An arginine on a loop, with a tyrosine as its neighbour, marks one side of a largely helical site on the target, a serine/threonine protein kinase from Bacillales. The sequence used here may represent a single domain of that protein: MKKVVIMGTKMIKCPGCGLTLPDQQIVLPNRYNATGECYQKYSELSTYTLNKQDIYFNHQHAIDTYSAQHSGSGMKNITTAYSLIGLYYAIEHGYTGKQVQHIHMLLSKQKYNWQGLQPPNKHYSITVYDVLKEEPGEKRDVMLRNWMDDVWNCWKDQHQWVRDIMKSLLK

The binder is a nanobody, and its starting sequence is: QVQLQESGGGLVQAGGSLRLSCVASGRISDDDEMVWFRQAPGKERKFVAAIEDGFIIYAESVKGRFTISRDNAKNTVHLQMNSLKPEDTAVYYCHSMFQEGGLHYWGKGTQVTVSS

Residues are numbered sequentially along each chain, without an antibody numbering scheme. All structures and binding outcomes described here are computational estimates, and none has been measured.

In the starting model that arginine, target R31, meets D31 of the binder's CDR1 and forms a salt bridge with E52 of CDR2. Binder F55 and I57 lie along the helix carrying target Y39 and T47, while framework F47 rests against target L50 and N51. CDR3 reaches target K76 and the helix bearing M105. This nanobody is the current lead at the outset, and every swap is made in the binder.

The first design, E100W+H104T, has a far lower predicted affinity. Binder E100 forms a salt bridge with target K76, whereas the tryptophan lies against target Y82. At binder position 104, threonine gives up the histidine's packing against target Q101 and M105, and the whole pose shifts. Losing either the charge pair or the packing could be responsible, and the paired swaps do not separate the two.

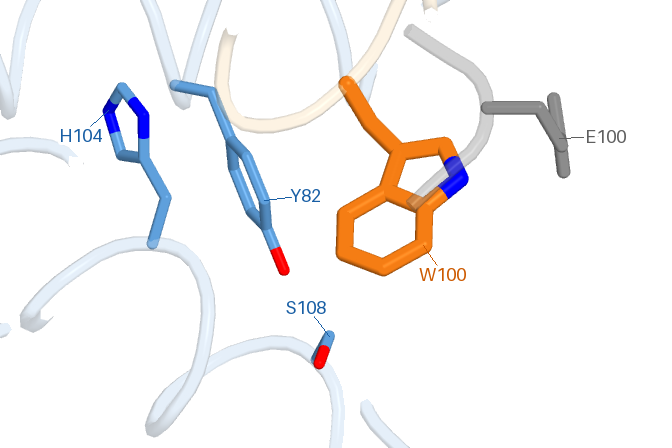
E100W near target Y82, H104 and S108, with the old binder laid onto the new pose, the old side chain in gray, the new one in orange and target residues in blue. Here and below, any dashes link polar atoms that lie close in one sampled model; the description keeps to bonds found in a majority of the models.

With F55L+G102I, predicted affinity is again much lower than at the start. Leucine retains the phenylalanine's contact with target Y39 but exchanges Q40 for S43. Isoleucine reaches target I78 and Y82, where glycine offers little, and binder D31 ceases to pack against target R31. The added hydrophobic contact may not make up for the missing ring, or isoleucine may itself strain the loop.

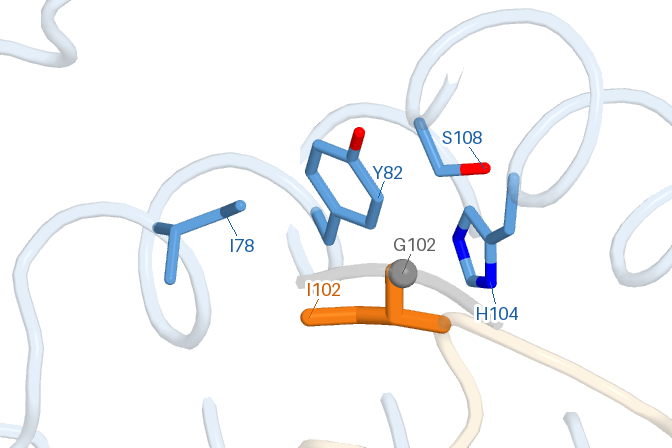
G102I beside target I78, Y82, H104 and S108.

F55I+H104S also lowers predicted affinity sharply. The swaps remove the rings that meet target Y39 and Q40 on one side of the site, and Q101 and M105 on the other. The variant cannot be placed reliably on the target, so there are no new contacts to interpret.

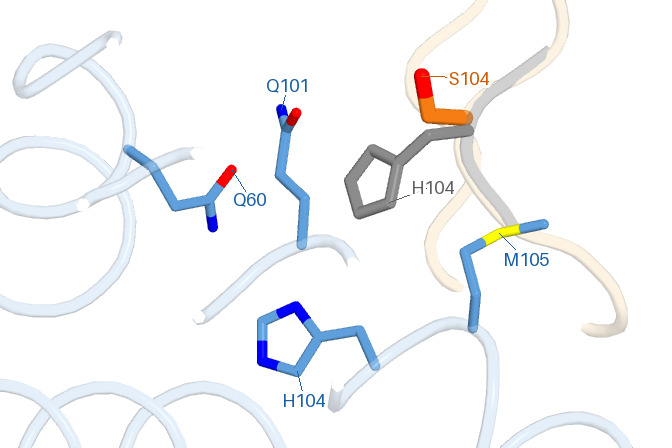
H104S with target Q60, Q101, H104 and M105, the variant laid onto the earlier design's pose.

E52Q+E100D gives a higher predicted affinity than the starting nanobody. Binder Q52 keeps a hydrogen bond to target Y39, although the glutamate's salt bridge with target R31 and hydrogen bond to Y32 are gone. The shorter acid at binder position 100 still pairs with target K76, and binder V35 now meets target L50. These contacts do not clearly explain the gain, but binder D31 and D53 both pair with target R31 in this model, so the acid at position 52 may be dispensable. This design becomes the current lead.

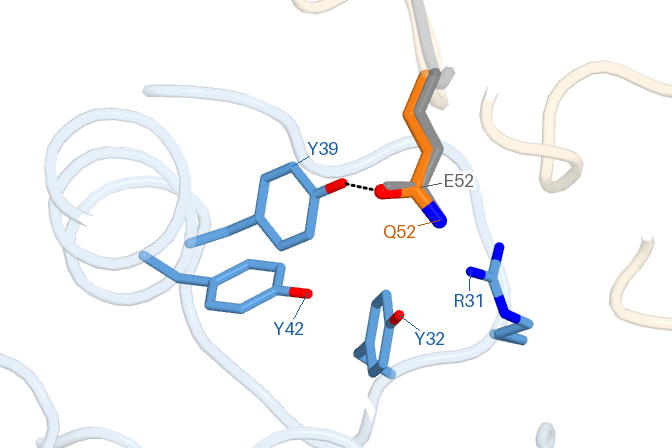
E52Q among target R31, Y32, Y39 and Y42.

Adding D31S+I57T leaves predicted affinity about the same. Serine stays against target R31 without the aspartate's salt bridge, and threonine keeps target T47 while losing S46. Both positions appear to tolerate a small polar side chain, though neither swap is carried forward.

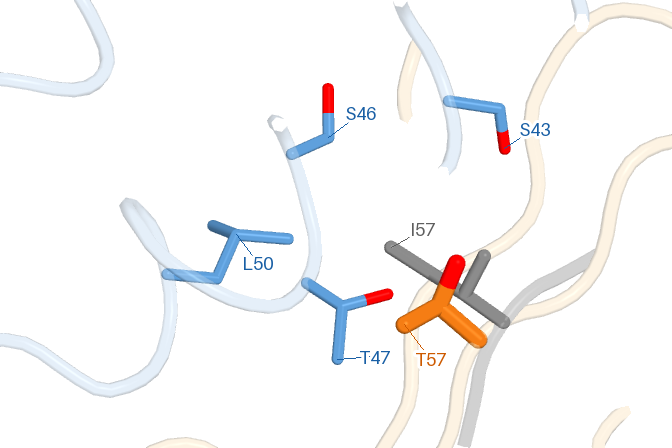
I57T alongside target S43, S46, T47 and L50.

For E33L+Q52I, predicted affinity is lower than that of the current lead. Binder E33 and Q52 form hydrogen bonds to target H59 and Y39, respectively, and their aliphatic replacements only graze those residues. A plausible reading is that the polar groups on these target rings need partners, which hydrocarbon side chains cannot supply.

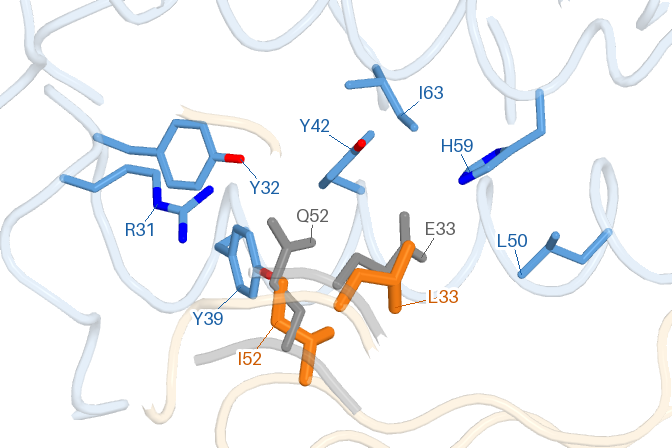
Q52I and E33L with target R31, Y32, Y39, Y42, L50, H59 and I63.

F55Y+G101L likewise comes out lower in predicted affinity. The tyrosine forms a hydrogen bond to the backbone of target V27 and lies against P29 and Y39, but it loses the contacts with target I26 and Q40 that phenylalanine makes in the current lead. Leucine at binder position 101 hardly engages the target despite its size. The new hydrogen bond may come at the price of a less favorable ring position, or the leucine may be poorly accommodated.

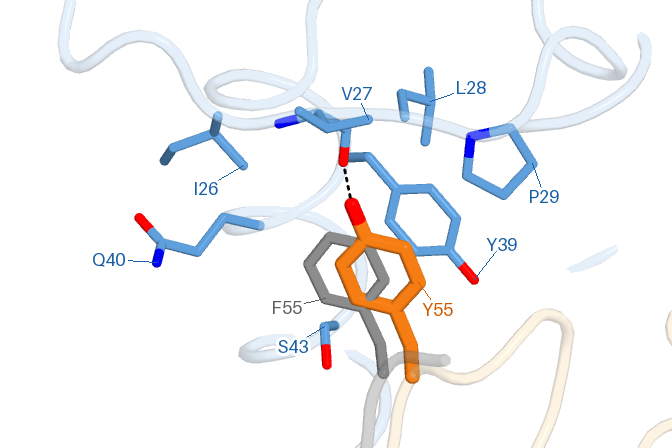
F55Y surrounded by target I26, V27, L28, P29, Y39, Q40 and S43.

Predicted affinity is higher with D53L+G102T. In place of the aspartate's salt bridge with target R31, leucine nestles against target P29, R31, Y32 and Y39. Proline and tyrosine rings, together with the aliphatic stem of arginine, offer a nonpolar surface that probably suits leucine better than a carboxylate. Binder T102 adds a backbone hydrogen bond to target S108, so either swap may contribute. Both join the current lead.

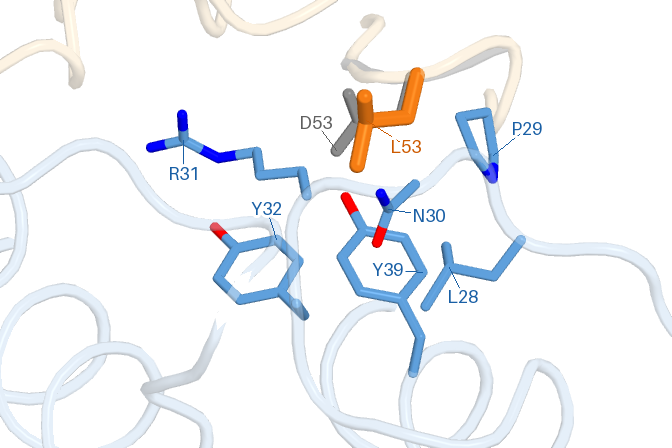
D53L next to target L28, P29, N30, R31, Y32 and Y39.

F55V+I57G makes little difference to predicted affinity. The pose nevertheless shifts: valine sits against target Q40, S43 and E44, away from the phenylalanine's partners I26, L28 and Y39, and glycine gives up the isoleucine's packing along the helix. Binder E33 loses target H59, while binder D31 moves from target R31 to L28, P29 and Y39. The new contacts seem to offset the lost ones, and the current lead stays as it is.

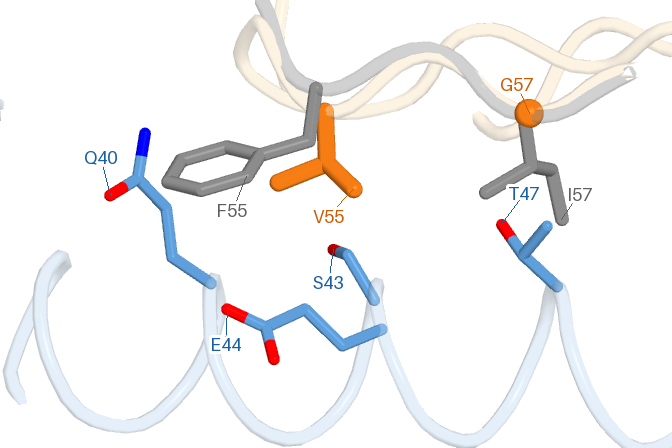
F55V and I57G with target Q40, S43, E44 and T47, the old binder laid onto the new pose.

The design I57G+G101T has a higher predicted affinity. Binder T101 fits against target I78 and Y82 and makes a backbone hydrogen bond to target H104, in a region that glycine only brushes. G57 again relinquishes the packing against target S43, S46 and T47, but binder F47 now reaches T47 and binder F55 extends to Q40 and S43. The gain may reflect the threonine's contacts, the room made for these rings to settle, or both. The current lead takes up both swaps.

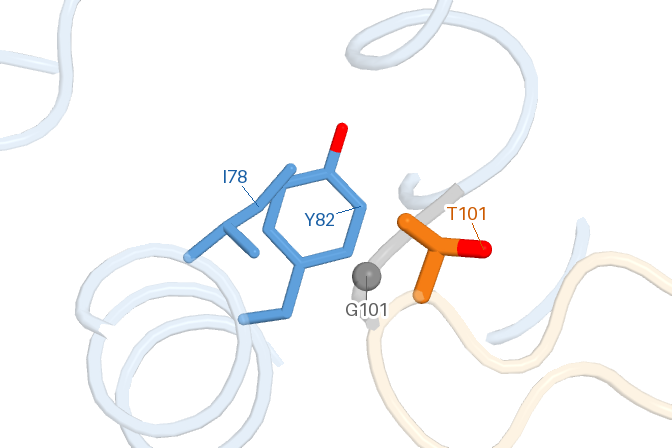
G101T beside target I78 and Y82.

Against this lead, L53Y+Q99E lowers predicted affinity. Tyrosine touches the same target residues as leucine, namely P29, Y32 and Y39, so its extra bulk finds no new partner. Binder Q99 packs against target Y32 and hydrogen bonds to it, whereas glutamate turns to form a salt bridge with target R31. Binder D31 loses its own bridge to that arginine, which suggests that the new acid merely displaces an existing partner.

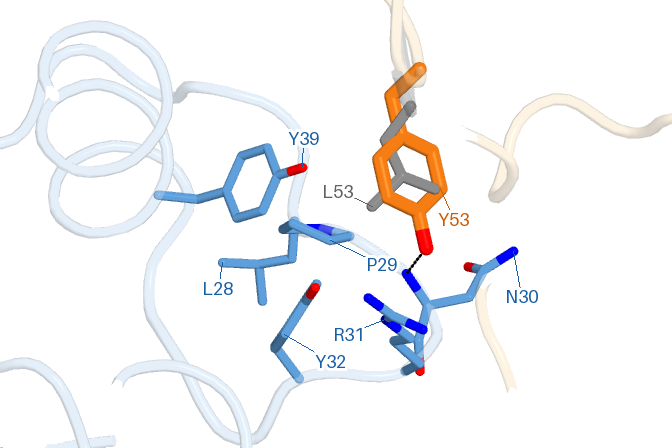
L53Y with target L28, P29, N30, R31, Y32 and Y39.

A far lower predicted affinity follows from F55V+D100N. Valine again lies against target Q40, S43 and E44 in a shifted pose, and binder L53 loses target P29 and Y32. The neutral asparagine makes hydrogen bonds to target Y32 and T79 but cannot keep the salt bridge with K76. Since F55V is tolerated in an earlier design, the cost may depend on the surrounding sequence or on losing the ring and the charge together.

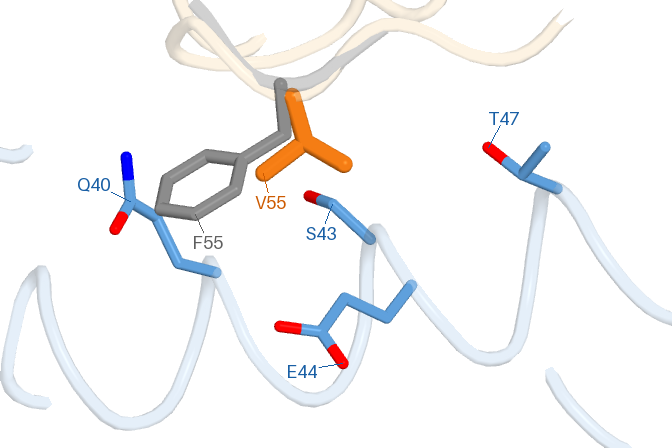
F55V near target Q40, S43, E44 and T47, the old binder laid onto the new pose.

With Y58S+A59V, predicted affinity is essentially unchanged. Before and after the swaps, these binder positions only skim target T47 and N51, so their side chains probably matter little to the interface. Neither swap is kept.

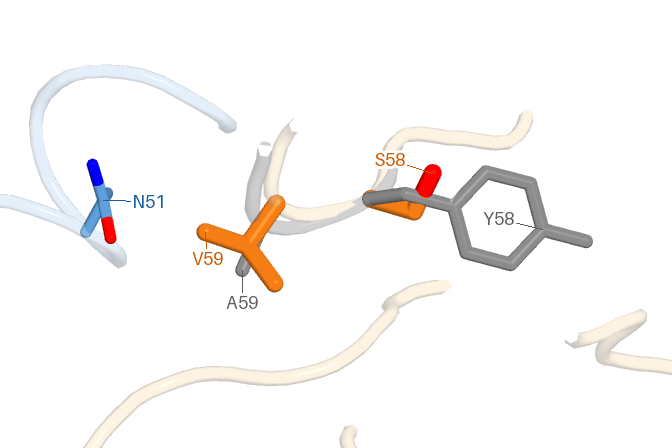
Y58S and A59V near target N51.

L53A+F55I yields a lower predicted affinity than the current lead. Alanine keeps target Y39 but falls short of P29 and Y32, while isoleucine keeps target Y39 and S43 but loses I26 and Q40. Both replacements are hydrophobic, so the result suggests that size and shape also count on this surface, although contacts lost by binder T101 and T102 may play a part.

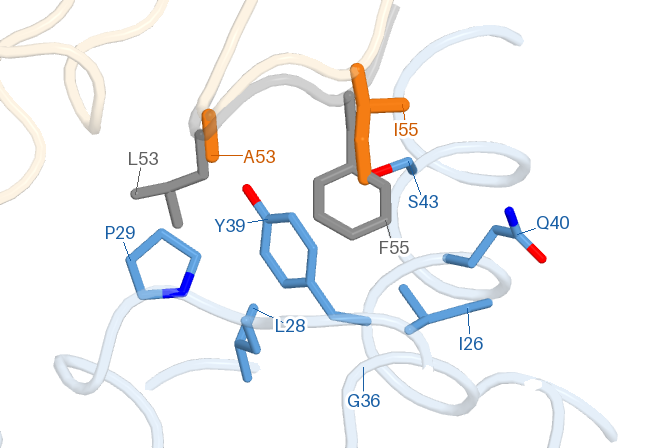
F55I and L53A among target I26, L28, P29, G36, Y39, Q40 and S43.

D100Q+H104T is about level with the current lead in predicted affinity. Glutamine loses the salt bridge with target K76 but still lies against that lysine and gains a backbone hydrogen bond to target T79. Threonine gives up the hydrogen bond from binder H104 to target Q101. In this background neither the charge nor the histidine appears essential, perhaps because the new contacts compensate. The swaps are not adopted.

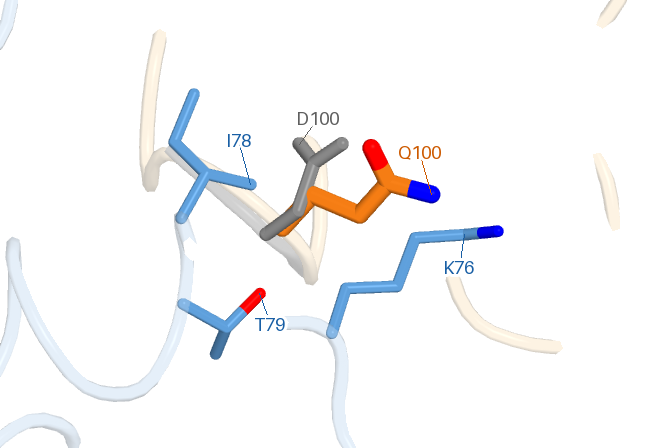
D100Q with target K76, I78 and T79.

The best design overall is therefore E52Q+D53L+I57G+E100D+G101T+G102T, which has a confidently modelled interface and a far higher predicted affinity than the starting nanobody. Its sequence is: QVQLQESGGGLVQAGGSLRLSCVASGRISDDDEMVWFRQAPGKERKFVAAIQLGFIGYAESVKGRFTISRDNAKNTVHLQMNSLKPEDTAVYYCHSMFQDTTLHYWGKGTQVTVSS

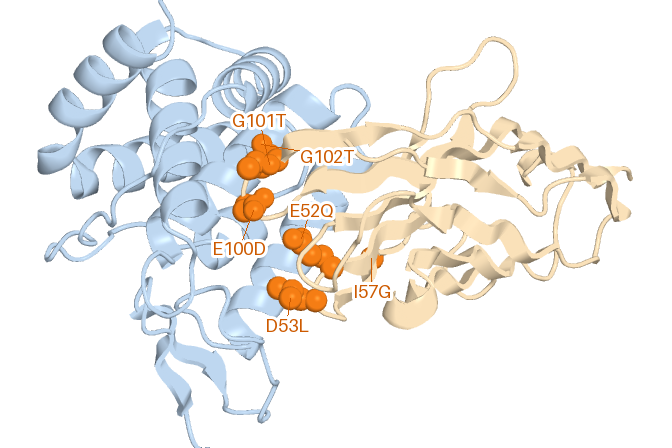
The whole final complex, with the target in pale blue, the binder in pale orange and the side chains that differ from the start as orange spheres.

The predictions favor a binder that covers the surface around target Y39 with well-fitted hydrophobic side chains: leucine at position 53 against target P29 and Y32, and phenylalanine at 55 against target I26, Q40 and S43. Binder V35 and F47 continue this packing at target L50, while position 57 can be as small as glycine. Polar partners complete the region, with binder E33, Q52 and Q99 hydrogen bonded to target H59, Y39 and Y32, respectively. In CDR3, the favored arrangement places aspartate or glutamine at position 100 beside target K76, threonine at 101 against target I78 and Y82, threonine at 102 bonded to target Q60 and H104, and leucine at 103 against target M105 and S108.

Because the swaps come in pairs, these preferences are inferences about individual positions. With that limit, the predictions argue against making binder positions 33 and 52 both aliphatic, exchanging L53 for alanine or tyrosine, placing an acid at 99 that competes for target R31, or putting large hydrophobic residues at 100 to 102. They also favor keeping binder F55, since no design that replaces it has a higher predicted affinity.